The target is a YD repeat-containing protein from Bacillales.

Target sequence: MAVFVLMLKEFEDEERVVYQYGPNEDLMGRIEYDKKNGVINQLSQIDSQEFADEFFFKRAGRRLSRMIIKENQNFVDRTTIES

Starting nanobody (VHH), numbered sequentially along the chain: QVQLVESGGGLVQAGGSLRLSCAASGLVSRIRLMAWFRRAPGKEREFVAAINVRDGTTYYADSVKGRFTISRDHAKNTVSLQMNSLRPEDTAVYYCAAALVVVGLLYDDEEFYQYWGQGTRVTVSA

All structures and outcomes described here are computed predictions, assessed at the binding interface, rather than measurements.

The mutant L100I+V102S+D109K ranks far lower than the starting design. In the starting binder's CDR3, Leu100 grazes target Gly38, Val102 forms backbone hydrogen bonds with target Gly38 and Ile40, and Asp109 makes a salt bridge with target Lys58. The mutant cannot be placed reliably on the target, and no single substitution can be blamed.

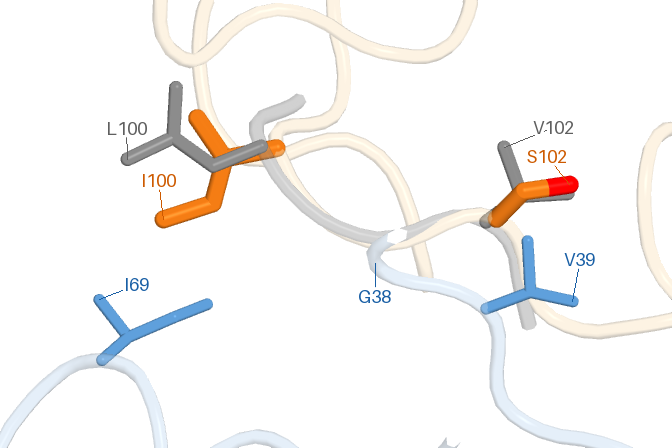
V102S and L100I near target Gly38, Val39 and Ile69, with old side chains gray, new ones orange and target residues blue. These views use one predicted model apiece and draw its polar contacts as dashes; only those that persist from model to model count as bonds in the text.

L106F is predicted to improve binding greatly and becomes the running best. Binder Leu106 rests against only target Lys58, whereas the phenylalanine also reaches Glu54 and Phe57. Its broad ring probably covers this helical surface better. Elsewhere, binder Val103 gains contact with target Gly61, while binder Val101 loses target Tyr33.

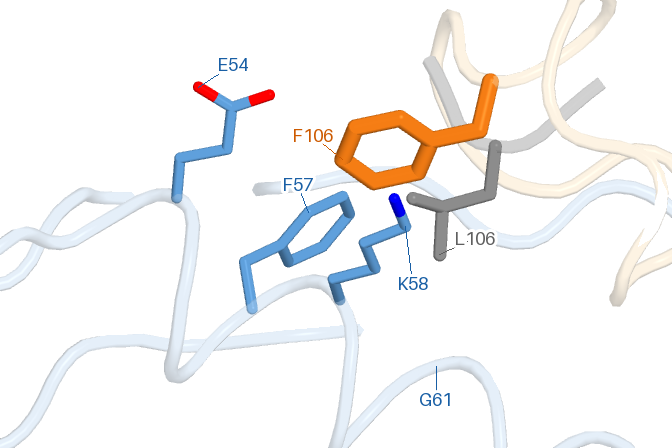
L106F with target Glu54, Phe57, Lys58 and Gly61.

For F106L+D108Y+Q114D, predicted affinity is lower than for the running best. Binder Leu106 gives up target Glu54, and binder Asp114 only brushes target Ile69, against which the glutamine packs. Binder Tyr108 adds a hydrogen bond to target Glu54 and binder Phe112 gains target Gly61, but these apparently do not compensate.

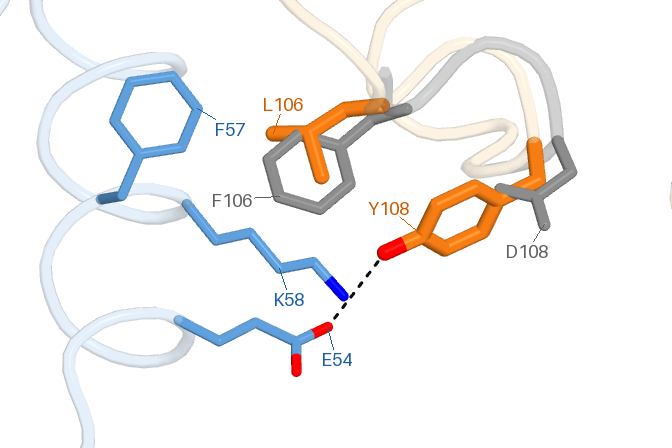
F106L and D108Y with target Glu54, Phe57 and Lys58.

V102I is predicted to be beneficial and joins L106F in the running best. Both residues pair through their backbone with target Gly38 and Ile40 and lie against target Val39. The contacts do not change, but the extra carbon may fit this strand more snugly while keeping the β-branched shape that favors an extended backbone.

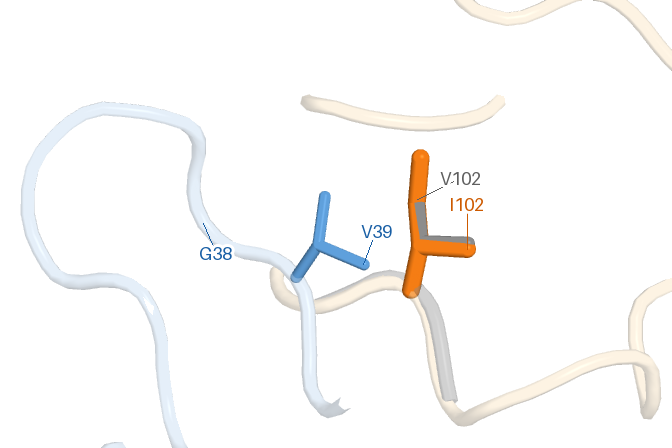
V102I beside target Gly38 and Val39.

F106W is predicted to impair binding. Tryptophan meets the same target residues as phenylalanine, namely Glu54, Phe57 and Lys58. However, binder Arg32 in CDR1 loses its hydrogen bond to the backbone of target Asn37, and binder Val103 leaves target Gly61. The larger ring may shift how the nanobody sits.

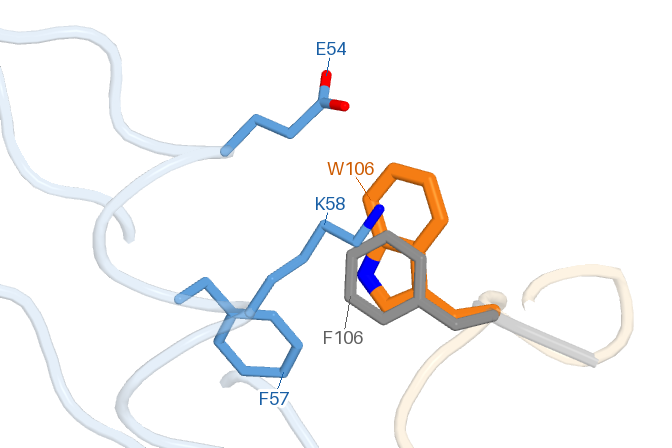
F106W with target Glu54, Phe57 and Lys58.

The reversion F106L ranks far below the running best. Leucine keeps target Phe57 and Lys58 but not Glu54. Binder Arg32 loses target Asn37 and Gly38, and binder Val103 moves from target Gly61 to Phe57. In this background, the smaller aliphatic side chain seems a poor substitute for the phenyl ring.

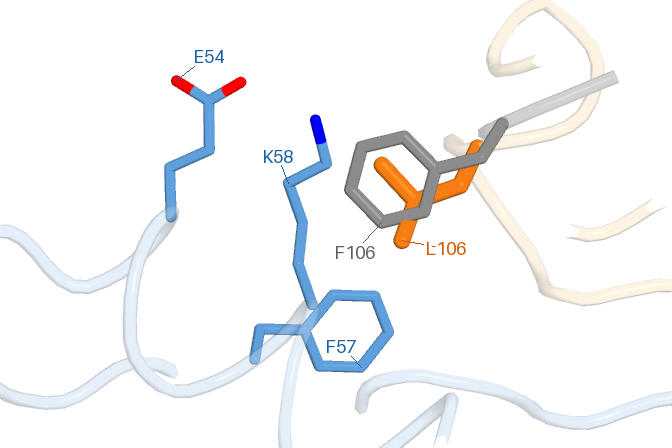
F106L with target Glu54, Phe57 and Lys58.

V53W, in CDR2, is predicted to be neutral and is not kept. Neither valine nor tryptophan touches the target consistently here, which probably explains the tolerance. Neighboring binder Arg54 gains a hydrogen bond to the backbone of target Lys36, without evident benefit.

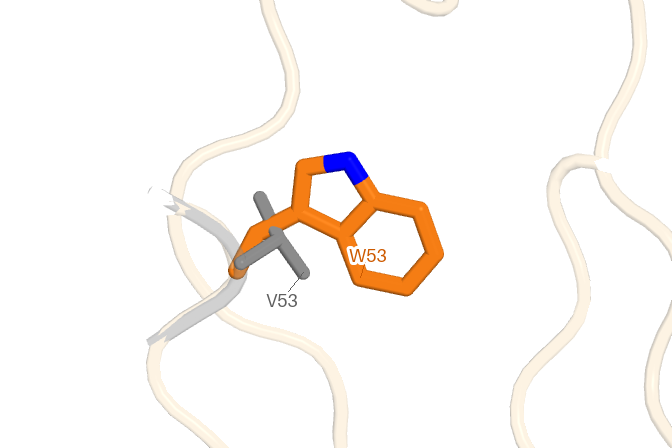
V53W, with no target residue near enough to be drawn.

With F106S, predicted affinity is much lower. Serine only skims target Lys58 and gives up the ring's contacts with target Glu54 and Phe57. Binder Arg32 loses target Gly38, and binder Val103 again trades target Gly61 for Phe57. A small polar side chain presumably leaves this surface uncovered.

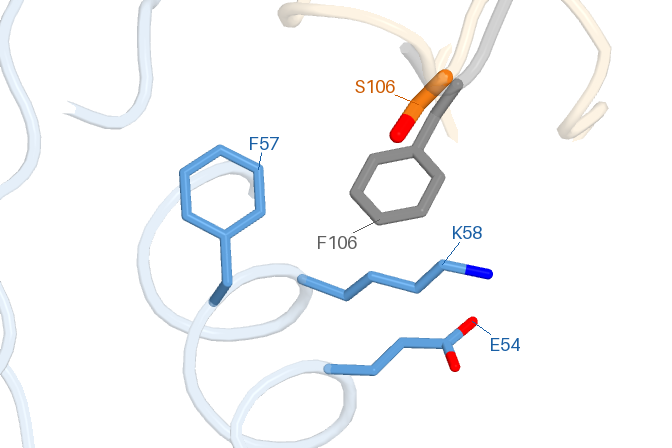
F106S with target Glu54, Phe57 and Lys58.

G104Q+F106L+Y107I ranks higher and becomes the running best, retaining V102I. Binder Gln104 keeps glycine's backbone hydrogen bond with target Ile40, binder Leu106 loses target Glu54, and binder position 107 has no stable contact before or after. Binder Leu105 now lies against target Gln42 and Phe57, and binder Val103 shifts from target Gly61 to Phe57. Because F106L alone is predicted to be very harmful, one or both of the other substitutions must outweigh or remove its cost, perhaps by reshaping the loop.

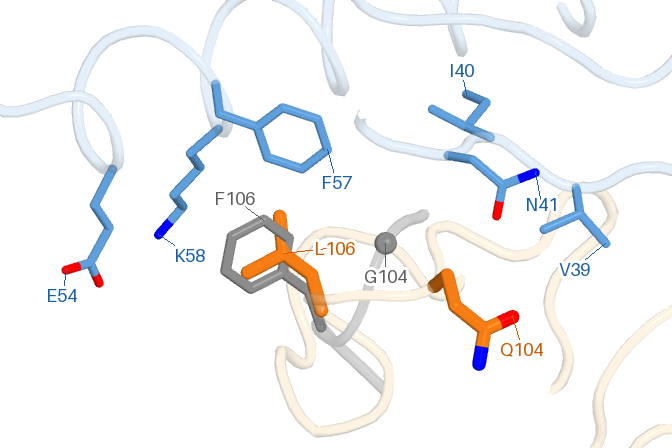
F106L and G104Q with target Val39, Ile40, Asn41, Glu54, Phe57 and Lys58.

Q104W is predicted to be strongly deleterious. The backbone hydrogen bond with target Ile40 persists, so the contacts do not explain the drop. A rigid, bulky indole may be harder to accommodate beside the target strand than either glycine or a flexible glutamine.

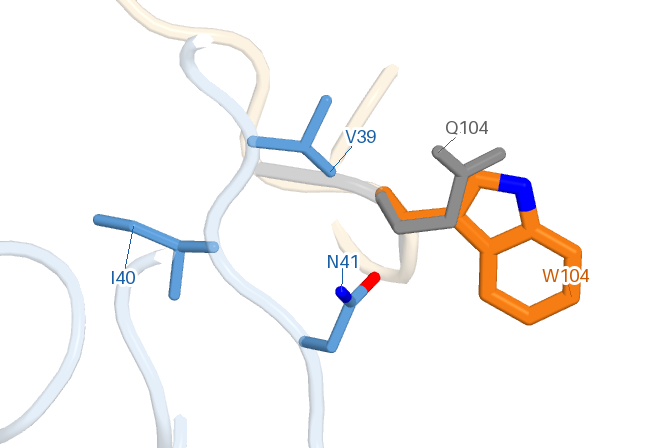
Q104W alongside target Val39, Ile40 and Asn41.

L105N ranks about level with the running best and is not carried forward. Leucine packs against target Gln42 and Phe57, while asparagine keeps the Phe57 contact and hydrogen-bonds to Gln42. The polar interaction plausibly makes up for the lost nonpolar one.

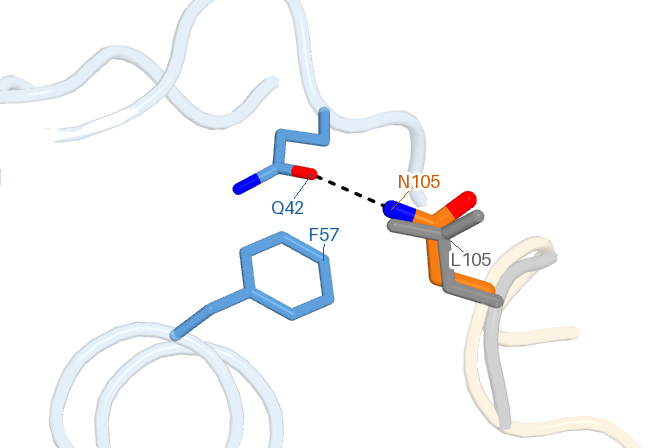
L105N with target Gln42 and Phe57.

F112D is predicted to be harmful. Binder Phe112 lies across Lys58, Gly61 and Arg62 of the target helix, and aspartate replaces this packing with a salt bridge to Arg62. Binder Asp109 also pairs with target Arg62, while binder Glu111 loses its bridge to target Lys58. Although the patch is positively charged, a ring covering the glycine and the flanking aliphatic stems seems worth more than another negative charge.

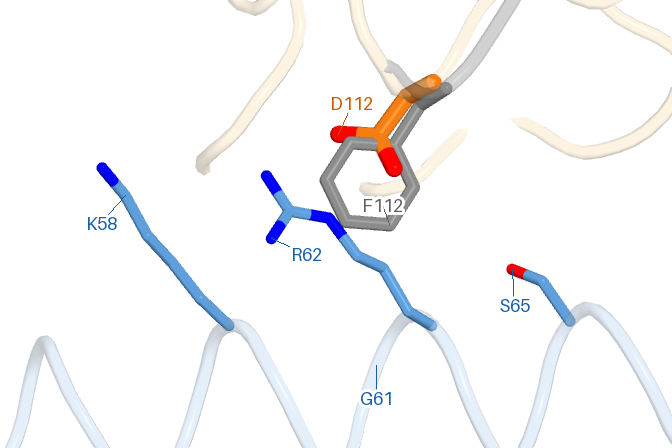
F112D with target Lys58, Gly61, Arg62 and Ser65.

Predicted affinity is far lower with I102T. Isoleucine bonds to the backbone of target Gly38 and Ile40 and packs against target Val39, but the threonine mutant yields no trustworthy arrangement of the complex. Threonine is also β-branched, which suggests that this position needs a nonpolar side chain as well as that shape.

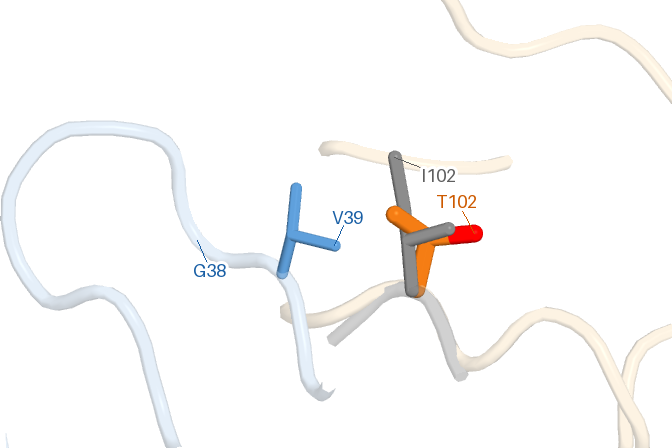
I102T beside target Gly38 and Val39.

V101Y is predicted to impair binding severely. Binder Val101 nestles among target Ile40, Ile68 and Ile69, where strand and helix meet. The mutant's placement is too uncertain to assign contacts, but tyrosine is probably too large for this hydrophobic recess.

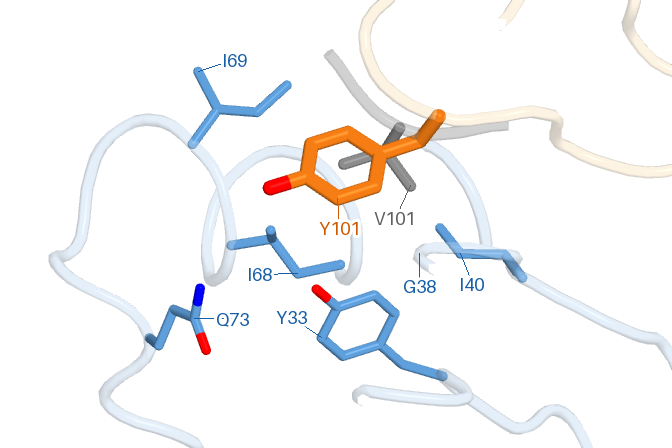
V101Y with target Tyr33, Gly38, Ile40, Ile68, Ile69 and Gln73.

The I102M mutant ranks much lower. Methionine preserves the contacts with target Gly38, Val39 and Ile40, yet its neighbors let go: binder Gln104, Leu105 and Leu106 lose target Ile40, Gln42 and Phe57, respectively. New contacts from binder Leu106 and Asp109 to target Gly61 and Arg62 do not make up the difference. An unbranched side chain may hold the paired strand less firmly than valine or isoleucine does.

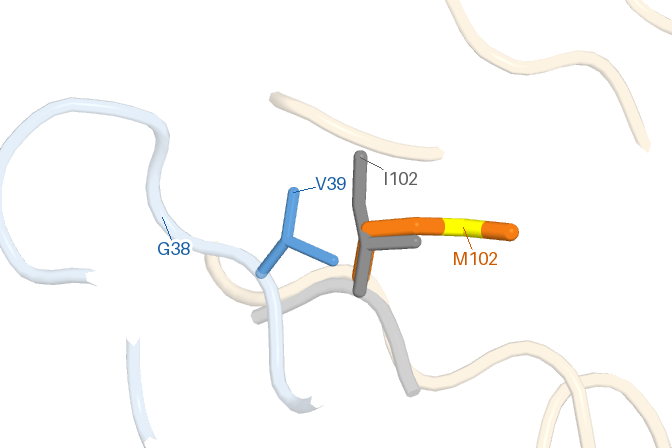
I102M beside target Gly38 and Val39.

D109A is predicted to be harmless, and the running best is unchanged. Alanine removes the salt bridge with target Lys58 and makes no lasting contact of its own. That bridge seems dispensable, possibly because binder Glu111 engages the same lysine.

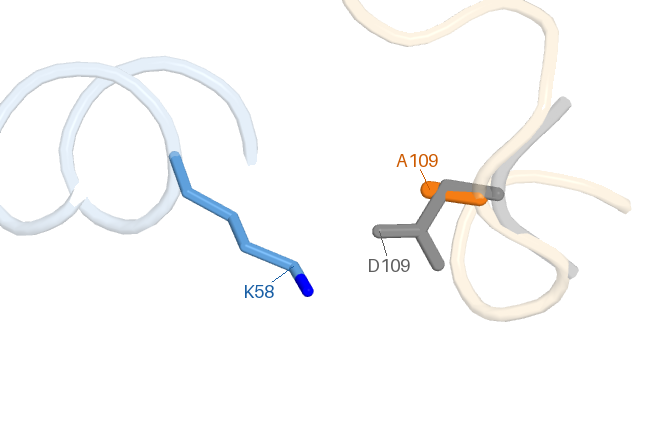
D109A with target Lys58.

Q114D leaves predicted affinity about the same and is not retained. Glutamine rests on target Ile69, whereas the shorter aspartate hardly reaches it, suggesting that this contact contributes little.

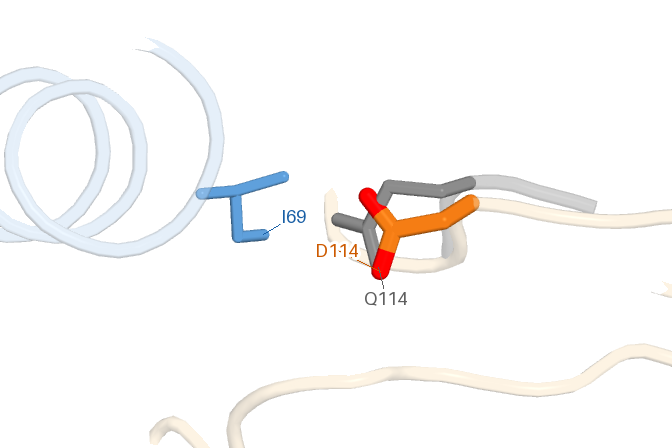
Q114D with target Ile69.

Q114M ranks lower than the running best. Methionine packs against target Ile69 as glutamine does, so the contacts offer no explanation. A hydrophobic neighbor on the target is evidently not enough to make this nonpolar substitution helpful.

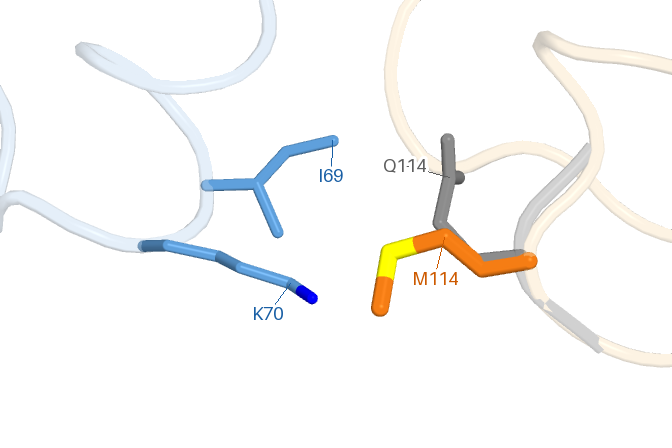
Q114M with target Ile69 and Lys70.

The best design overall is V102I+G104Q+Y107I, with binder position 106 back at its starting leucine. It ranks far higher than the starting design, and its interface is predicted with confidence.

Final sequence: QVQLVESGGGLVQAGGSLRLSCAASGLVSRIRLMAWFRRAPGKEREFVAAINVRDGTTYYADSVKGRFTISRDHAKNTVSLQMNSLRPEDTAVYYCAAALVIVQLLIDDEEFYQYWGQGTRVTVSA

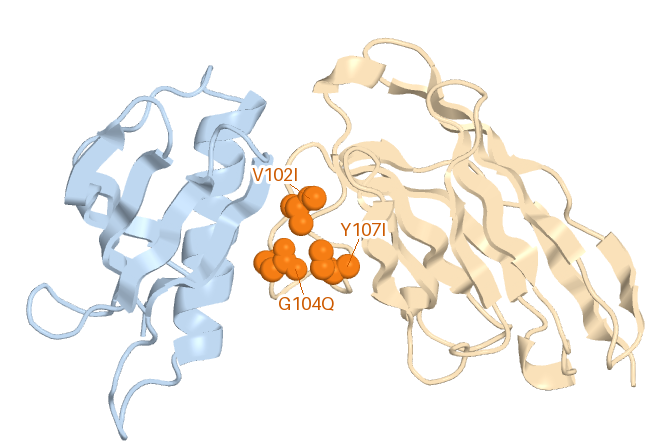
The whole final complex, with the target pale blue, the binder pale orange and the side chains that differ from the start as orange spheres.

For this target, the predictions favor a CDR3 whose backbone at positions 102 and 104 pairs with the target strand at Gly38 and Ile40, while nonpolar side chains cover the adjacent helix. On the binder, they favor a compact valine at 101, a nonpolar β-branched residue at 102, with isoleucine ahead of valine, and phenylalanine over aspartate at 112. Phenylalanine leads every single-substitution comparison at binder position 106, although the best design has leucine there alongside Gln104 and Ile107, a setting in which phenylalanine is untested.

Binder positions 53, 105 and 109 tolerate the single substitutions tried, and 114 accepts aspartate. The predictions disfavor bulky aromatics at 101 and 104, threonine or methionine at 102, serine or tryptophan at 106, and methionine at 114. Overall, they reward strand pairing and well-sized hydrophobic packing more than added salt bridges.